# Antibody Fv variants against a HicB-like antitoxin

The target is a HicB-like antitoxin domain-containing protein from Lactobacillaceae, and the sequence may cover just one domain.

Target sequence: MEKNEVAYPAVIKQDKGQTVIHFPDLPDADVTDADEQRARLRAKIGLAIIIIDLESHYEPVPKPSSLQSVQNRLGKGAQVEMIETDLSQY

The site is mostly helical. It includes the hydrophobic target residues Ile45, Ile49, Ile50 and Ile52 and the polar Arg42, Asp53 and His57, along with a strand at Val31 and Thr32 and the terminal Tyr90.

Starting Fv: VH: QVQLVQSGAEVKKPGSSVKVSCKASGGRLHLFVVSWVRQAPGQGLEYLGWIMHVLGSLKYNEKFKGRVTITADKSTSTAYMELSSLRSEDTAVYYCARYIYAFKHGLTRNAYWGQGTMVTVSS VL: DVVMTQSPLSLPVTLGQPASISCRSSQSVDESDPDNGLYWFQQRPGQSPRRLIYKISNRDSGVPDRFSGSGSGTDFTLKISRVEAEDVGVYYCMQVYNGDWTFGQGTKLEIK

Structure prediction before any mutation:
Amino acid sequence: MEKNEVAYPAVIKQDKGQTVIHFPDLPDADVTDADEQRARLRAKIGLAIIIIDLESHYEPVPKPSSLQSVQNRLGKGAQVEMIETDLSQY
Amino acid sequence: QVQLVQSGAEVKKPGSSVKVSCKASGGRLHLFVVSWVRQAPGQGLEYLGWIMHVLGSLKYNEKFKGRVTITADKSTSTAYMELSSLRSEDTAVYYCARYIYAFKHGLTRNAYWGQGTMVTVSS
Amino acid sequence: DVVMTQSPLSLPVTLGQPASISCRSSQSVDESDPDNGLYWFQQRPGQSPRRLIYKISNRDSGVPDRFSGSGSGTDFTLKISRVEAEDVGVYYCMQVYNGDWTFGQGTKLEIK
Repeated sequence: MEKNEVAYPAVIKQDKGQTVIHFPDLPDADVTDADEQRARLRAKIGLAIIIIDLESHYEPVPKPSSLQSVQNRLGKGAQVEMIETDLSQY
Repeated sequence: QVQLVQSGAEVKKPGSSVKVSCKASGGRLHLFVVSWVRQAPGQGLEYLGWIMHVLGSLKYNEKFKGRVTITADKSTSTAYMELSSLRSEDTAVYYCARYIYAFKHGLTRNAYWGQGTMVTVSS
Repeated sequence: DVVMTQSPLSLPVTLGQPASISCRSSQSVDESDPDNGLYWFQQRPGQSPRRLIYKISNRDSGVPDRFSGSGSGTDFTLKISRVEAEDVGVYYCMQVYNGDWTFGQGTKLEIK
């Protein structure tokens, strides 16, 4: 089975005891969770859900922004990471 | 396009069980919320429960008090609903439906329904 | 337990005229809560149900723009701006609350 990895930049912040993960390119994949590890897992799953649904309807999947462009827009203080998921695992 | 195909009609005796299958033609059913709803003749819709297998999450309608078991098989992209201790009032069409669940927003766009499975309970 | 009440239960409408269906919940809907939402379904004669509206006012893919949902709190409305023959069927509201799903009784829409 071939890997089908995709990666999207996400803005990660802590807000009132919650980990908030926001995808500028795919906001429907956003997650808020009190447990950071669980938030990150759900972000990978959420990406897979949204992308697989778009593909199943032959809808365009927004291309990922670069990490640097999102970081530049938000400034040095923002935590921006690429979150990767392997669509072949689902 | 996603299609949900359910198993065929069943005629059952009171006290027995029925297991209805729901297979997604596009695969990946385990990634989504799959719910089960029934409709008795001439009546409205009644929720039985749902599963989101990728999270290990499920919920049952308390009305059924453990008579409903919902499972999924990732390798076949198939969900199952088993209703035990059947009674005549369980005669209904049973539907599966698939939904997108966004962690931020809940049930969102794109819902698909199976064709329904008639289950008749008669002595 | 959530109680969903629809009105009217029977709705005869002349083709091309608007239709309005009300839904009231015993439990307030909170759109910011992913496990608390309001939905509308259509079931045409002899067919499986299909969802029309998710999260109060968002149309599902392929749903004509003559369908609209609105409301807040405990009171919600589905409107059809111009009824067409294909709109005959039964319409249900449904609330998700803490993961439990509750349907209204249904509103049967018929052409006069």

Numbering runs sequentially along each chain, and all changes are in the heavy chain. Each mutant is compared with the parent, the best design so far. The structures and binding effects described here all come from computation, not measurement.

## Mutant 1: heavy R28Y and I100K

With R28Y and I100K, predicted binding is essentially unchanged. In CDR-H1, heavy Tyr28 still touches target Ile52 but lacks the arginine's hydrogen bonds to the backbone of target Leu87 and Tyr90. In CDR-H3, heavy Lys100 forms a salt bridge with target Asp53, which isoleucine only rests against. These effects may cancel, and the parent stays.

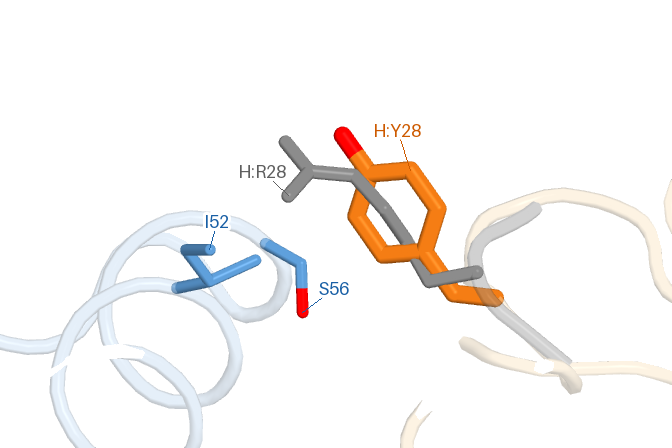
Heavy R28Y near target Ile52 and Ser56, with the parent overlaid on the new pose, the old side chain gray, the new one orange and target residues blue. In every panel, a dashed line is a polar contact in that particular model; the text follows the consensus of the predictions, so the two can differ.

## Mutant 2: heavy L31Q

L31Q gives a large predicted loss and is dropped. Heavy Leu31 in CDR-H1 sits against target Ile49, Ile52 and Tyr90, and glutamine loses the Ile52 contact. A polar amide probably fits poorly in these hydrophobic surroundings.

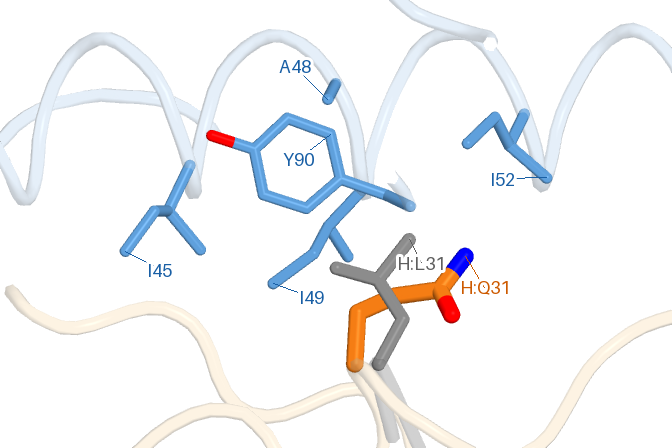
Heavy L31Q with target Ile49, Ile52 and Tyr90.

## Mutant 3: heavy R28D and F32L

The pair R28D and F32L ranks worse. Heavy Asp28 only grazes target Tyr90, giving up the arginine's backbone hydrogen bonds and its contact with target Ile52. Heavy Leu32, also in CDR-H1, loses the phenylalanine's contact with target Ile49, and the salt bridge from heavy Arg98 to target Asp53 disappears. Either change could be responsible, and neither is kept.

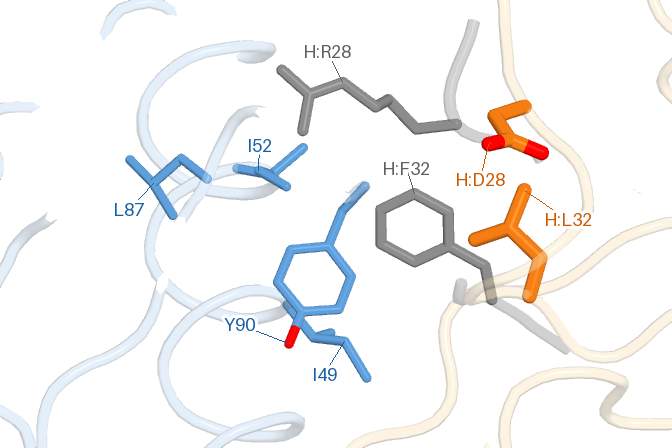
Heavy R28D and F32L with target Ile49, Ile52, Leu87 and Tyr90.

## Mutant 4: heavy F103Y and Y112I

Combining F103Y and Y112I, both in CDR-H3, makes predicted binding much weaker. Heavy Phe103 nestles among target Val31, Arg42, Ile45 and Gly46, and tyrosine loses the Gly46 contact. Heavy Ile112 hardly reaches target His57, with which Tyr112 forms a hydrogen bond. This mutant cannot separate the two effects, and the parent stands.

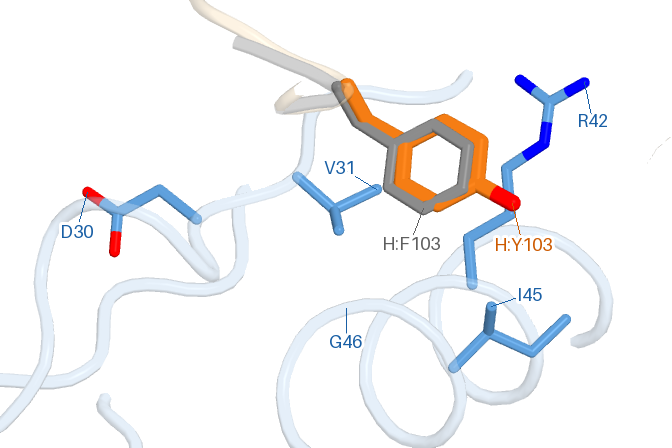
Heavy F103Y with target Val31, Arg42, Ile45 and Gly46.

## Mutant 5: heavy F103Q and Y112L

F103Q with Y112L ranks far worse and is set aside. Heavy Gln103 keeps target Val31 and hydrogen-bonds to the Thr32 backbone, but leaves Arg42, Ile45 and Gly46. Heavy Leu112 loses target His57. The new bond apparently cannot replace what the aromatic rings provide.

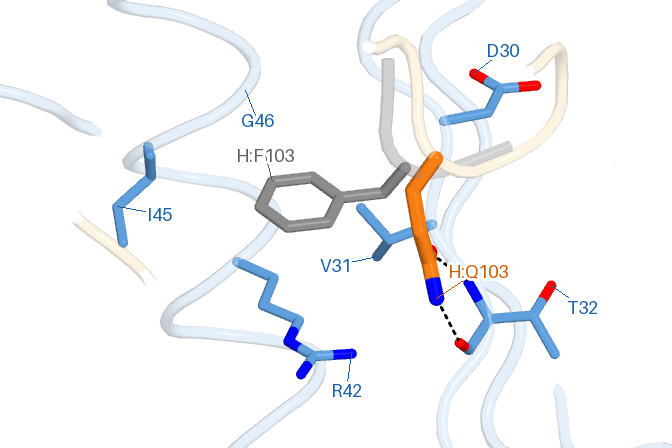
Heavy F103Q with target Val31, Thr32, Arg42 and Ile45.

## Mutant 6: heavy F32Y

F32Y brings a predicted gain. Heavy Phe32 touches target Ile49, whereas Tyr32 lies against target Asp53 and hydrogen-bonds to it. A ring bearing a hydroxyl plausibly suits this border between hydrophobic and acidic surface, even though heavy Arg28, His30 and Leu31 shed some contact. This mutant becomes the parent.

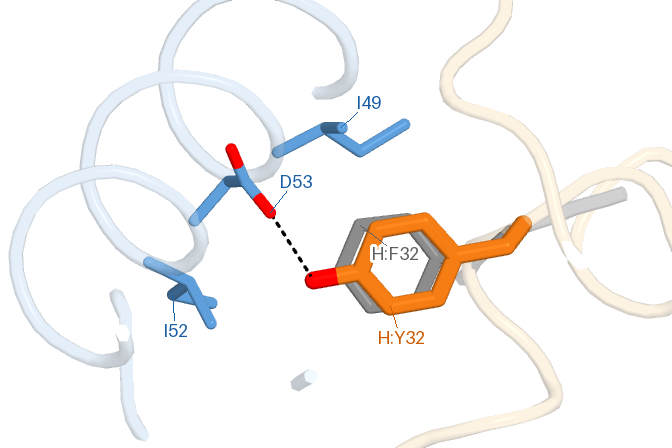
Heavy F32Y with target Ile49, Ile52 and Asp53.

## Mutant 7: heavy V33I and K104N

V33I and K104N leave the ranking about level. Heavy position 33 makes no lasting target contact with either side chain. In CDR-H3, heavy Asn104 retains the lysine's contact with target Asp30, adds Val31, and hydrogen-bonds to the backbone and side chain of Thr32. Heavy Tyr32 meanwhile loses its bond to target Asp53, possibly offsetting this. Neither change is kept.

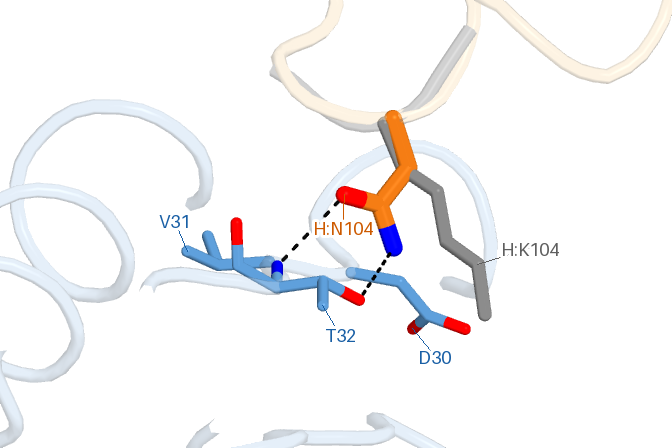
Heavy K104N with target Asp30, Val31 and Thr32.

## Mutant 8: heavy H30Y and Y32L

Together, H30Y and Y32L make no clear difference to predicted binding. Heavy Tyr30 in CDR-H1 settles against target Tyr90, which histidine only brushes, while heavy Leu32 gives up target Asp53. The added contact may compensate, but several other contacts shift too. The parent is retained.

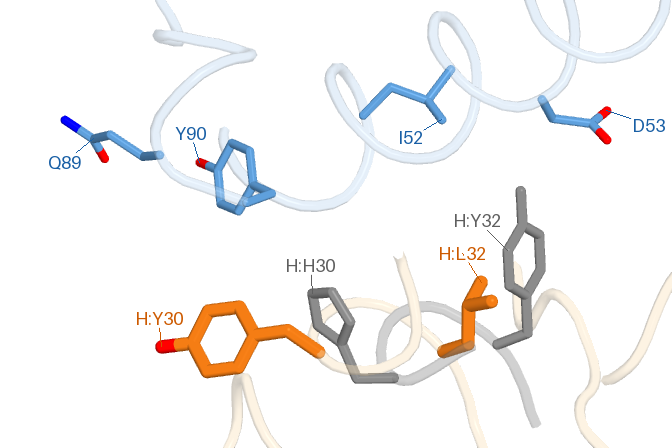
Heavy H30Y and Y32L with target Ile52, Asp53, Gln89 and Tyr90.

## Mutant 9: heavy F103Y

F103Y alone produces a large predicted loss and is discarded. Heavy Tyr103 touches target Val31, Arg42, Ile45 and Gly46 just as phenylalanine does, so the contacts do not explain the result. One possibility is the cost of burying a hydroxyl without a partner. This change could be enough to account for mutant 4.

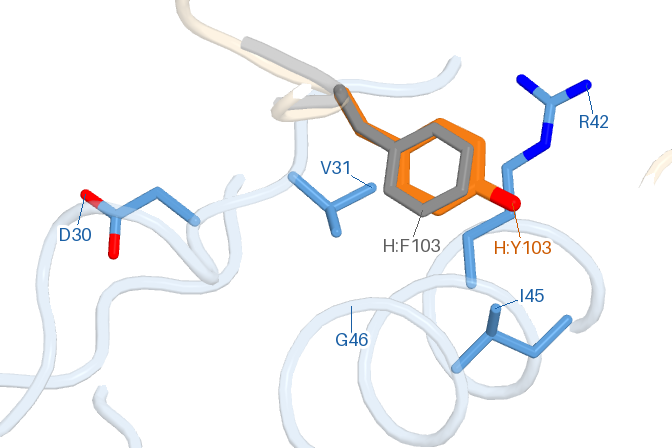
Heavy F103Y with target Asp30, Val31, Arg42, Ile45 and Gly46.

## Mutant 10: heavy K104N

By itself, K104N ranks about even with the parent, which stays. Heavy Asn104 again gains hydrogen bonds to target Thr32 while heavy Tyr32 loses its bond to target Asp53. The match with mutant 7 suggests that V33I matters little, and that extra hydrogen bonds need not improve a design.

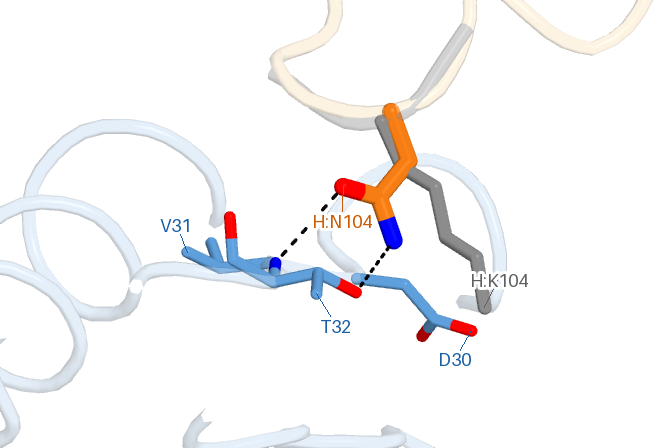
Heavy K104N beside target Asp30, Val31 and Thr32.

## Mutant 11: heavy F103E and K104R

With F103E and K104R, predicted binding is far weaker. Heavy Glu103 forms a salt bridge with target Arg42 but loses Ile45 and Gly46, while heavy Arg104 adds contact with target Val31. Given the other results at heavy 103, losing the nonpolar ring is the likelier cause, though it is not isolated here. Both changes are dropped.

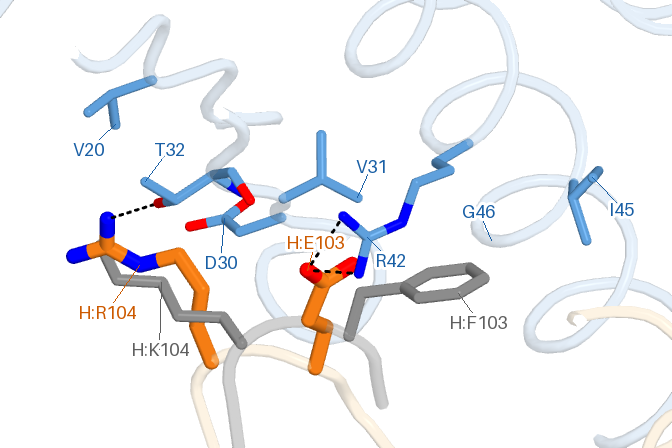
Heavy F103E and K104R with target Asp30, Val31, Arg42 and Ile45.

## Mutant 12: heavy R109L

R109L ranks worse and is not kept. Heavy Arg109 in CDR-H3 forms a salt bridge with target Glu59, whereas leucine finds no stable partner. A long, positive side chain probably suits this acidic part of the site.

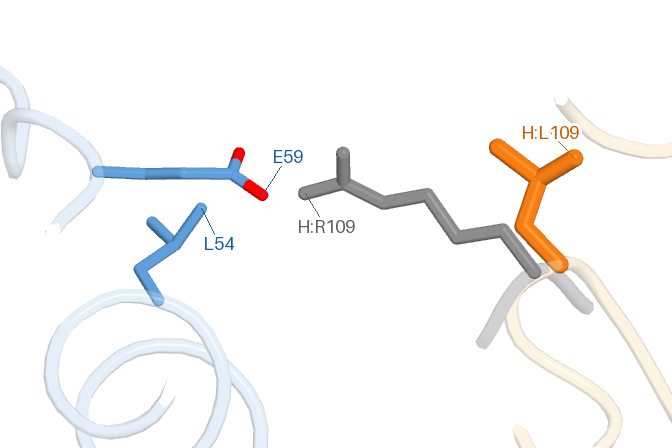
Heavy R109L with target Leu54 and Glu59.

## Mutant 13: heavy V54L and I100L

V54L and I100L make predicted binding stronger. In CDR-H2, heavy Leu54 keeps the valine's contact with target Tyr90 and also reaches Ile49. Heavy Leu100 keeps target Asp53 and adds Ile50, and heavy Leu55 now meets target Ile45. Fuller coverage of the helical isoleucines is a likely reason, although neither change can be credited alone. Both enter the parent.

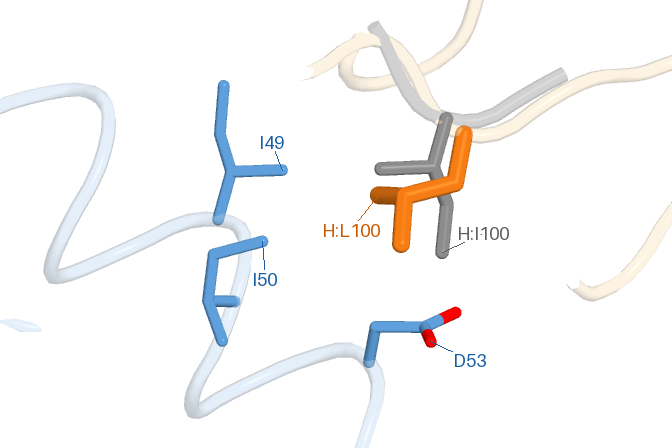
Heavy I100L with target Ile49, Ile50 and Asp53.

## Mutant 14: heavy Y32N and R109F

Y32N plus R109F ranks far worse, so the parent stays. In this parent, heavy Tyr32 hydrogen-bonds to target Asp53 and heavy Arg109 pairs with target Asp28. The mutant cannot be placed reliably on the target, so its contacts are unknown. Removing those polar interactions may contribute.

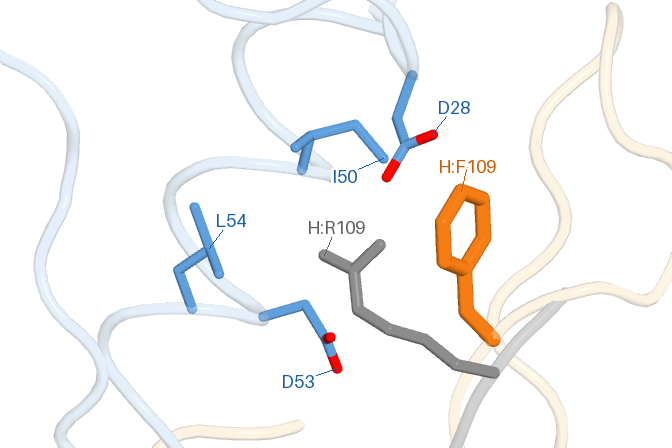
Heavy R109F, overlaid on the parent's pose, with target Asp28, Ile50, Asp53 and Leu54.

## Mutant 15: heavy L100F and K104N

L100F with K104N yields a predicted gain, and both are carried forward. Heavy Phe100 adds target Ile49 to the leucine's contacts with Ile50 and Asp53. Heavy Asn104 again bonds to target Thr32, and heavy Arg109 gains contact with target Ile50 and a salt bridge to Asp53. Since K104N is neutral in an earlier parent, the larger ring is the likelier contributor, but the changes may cooperate.

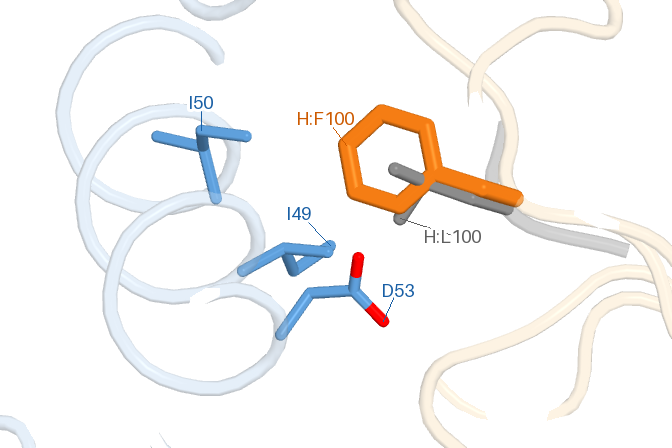
Heavy L100F with target Ile49, Ile50 and Asp53.

## The resulting design

Mutant 15 is the best overall and ranks far better than the start, from which it differs by heavy F32Y, V54L, I100F and K104N. Its interface is predicted with confidence.

Final Fv: VH: QVQLVQSGAEVKKPGSSVKVSCKASGGRLHLYVVSWVRQAPGQGLEYLGWIMHLLGSLKYNEKFKGRVTITADKSTSTAYMELSSLRSEDTAVYYCARYFYAFNHGLTRNAYWGQGTMVTVSS VL: DVVMTQSPLSLPVTLGQPASISCRSSQSVDESDPDNGLYWFQQRPGQSPRRLIYKISNRDSGVPDRFSGSGSGTDFTLKISRVEAEDVGVYYCMQVYNGDWTFGQGTKLEIK

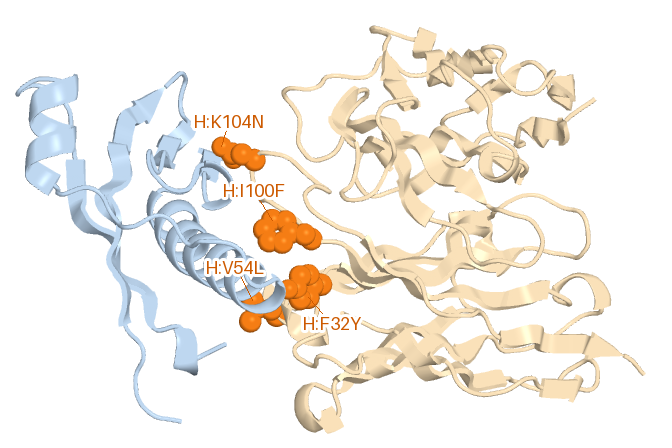
The final complex, with the target pale blue, the binder pale orange and side chains that differ from the start as orange spheres.

## What this target wants from a binder

The predictions favor a heavy-chain interface with a hydrophobic center. Heavy Phe103 fits the patch around target Val31 and Ile45, and heavy Leu31 sits against target Ile52 and Tyr90. Leucine at heavy 54 and phenylalanine at heavy 100 extend coverage of the target's isoleucines, although each is supported only by a paired change.

Around that center, they favor partners for the target's acidic residues: tyrosine at heavy 32 for Asp53, and arginine at heavy 109 for Asp53 and Glu59. Heavy Arg28, Arg98, Asn110 and Tyr112 also make polar contacts in the model, but their individual worth is untested. Heavy 104 accepts lysine or asparagine.

The changes to avoid, by these predictions, are added polarity at heavy 31 or 103, even a single hydroxyl on Phe103, and a hydrophobic replacement for heavy Arg109.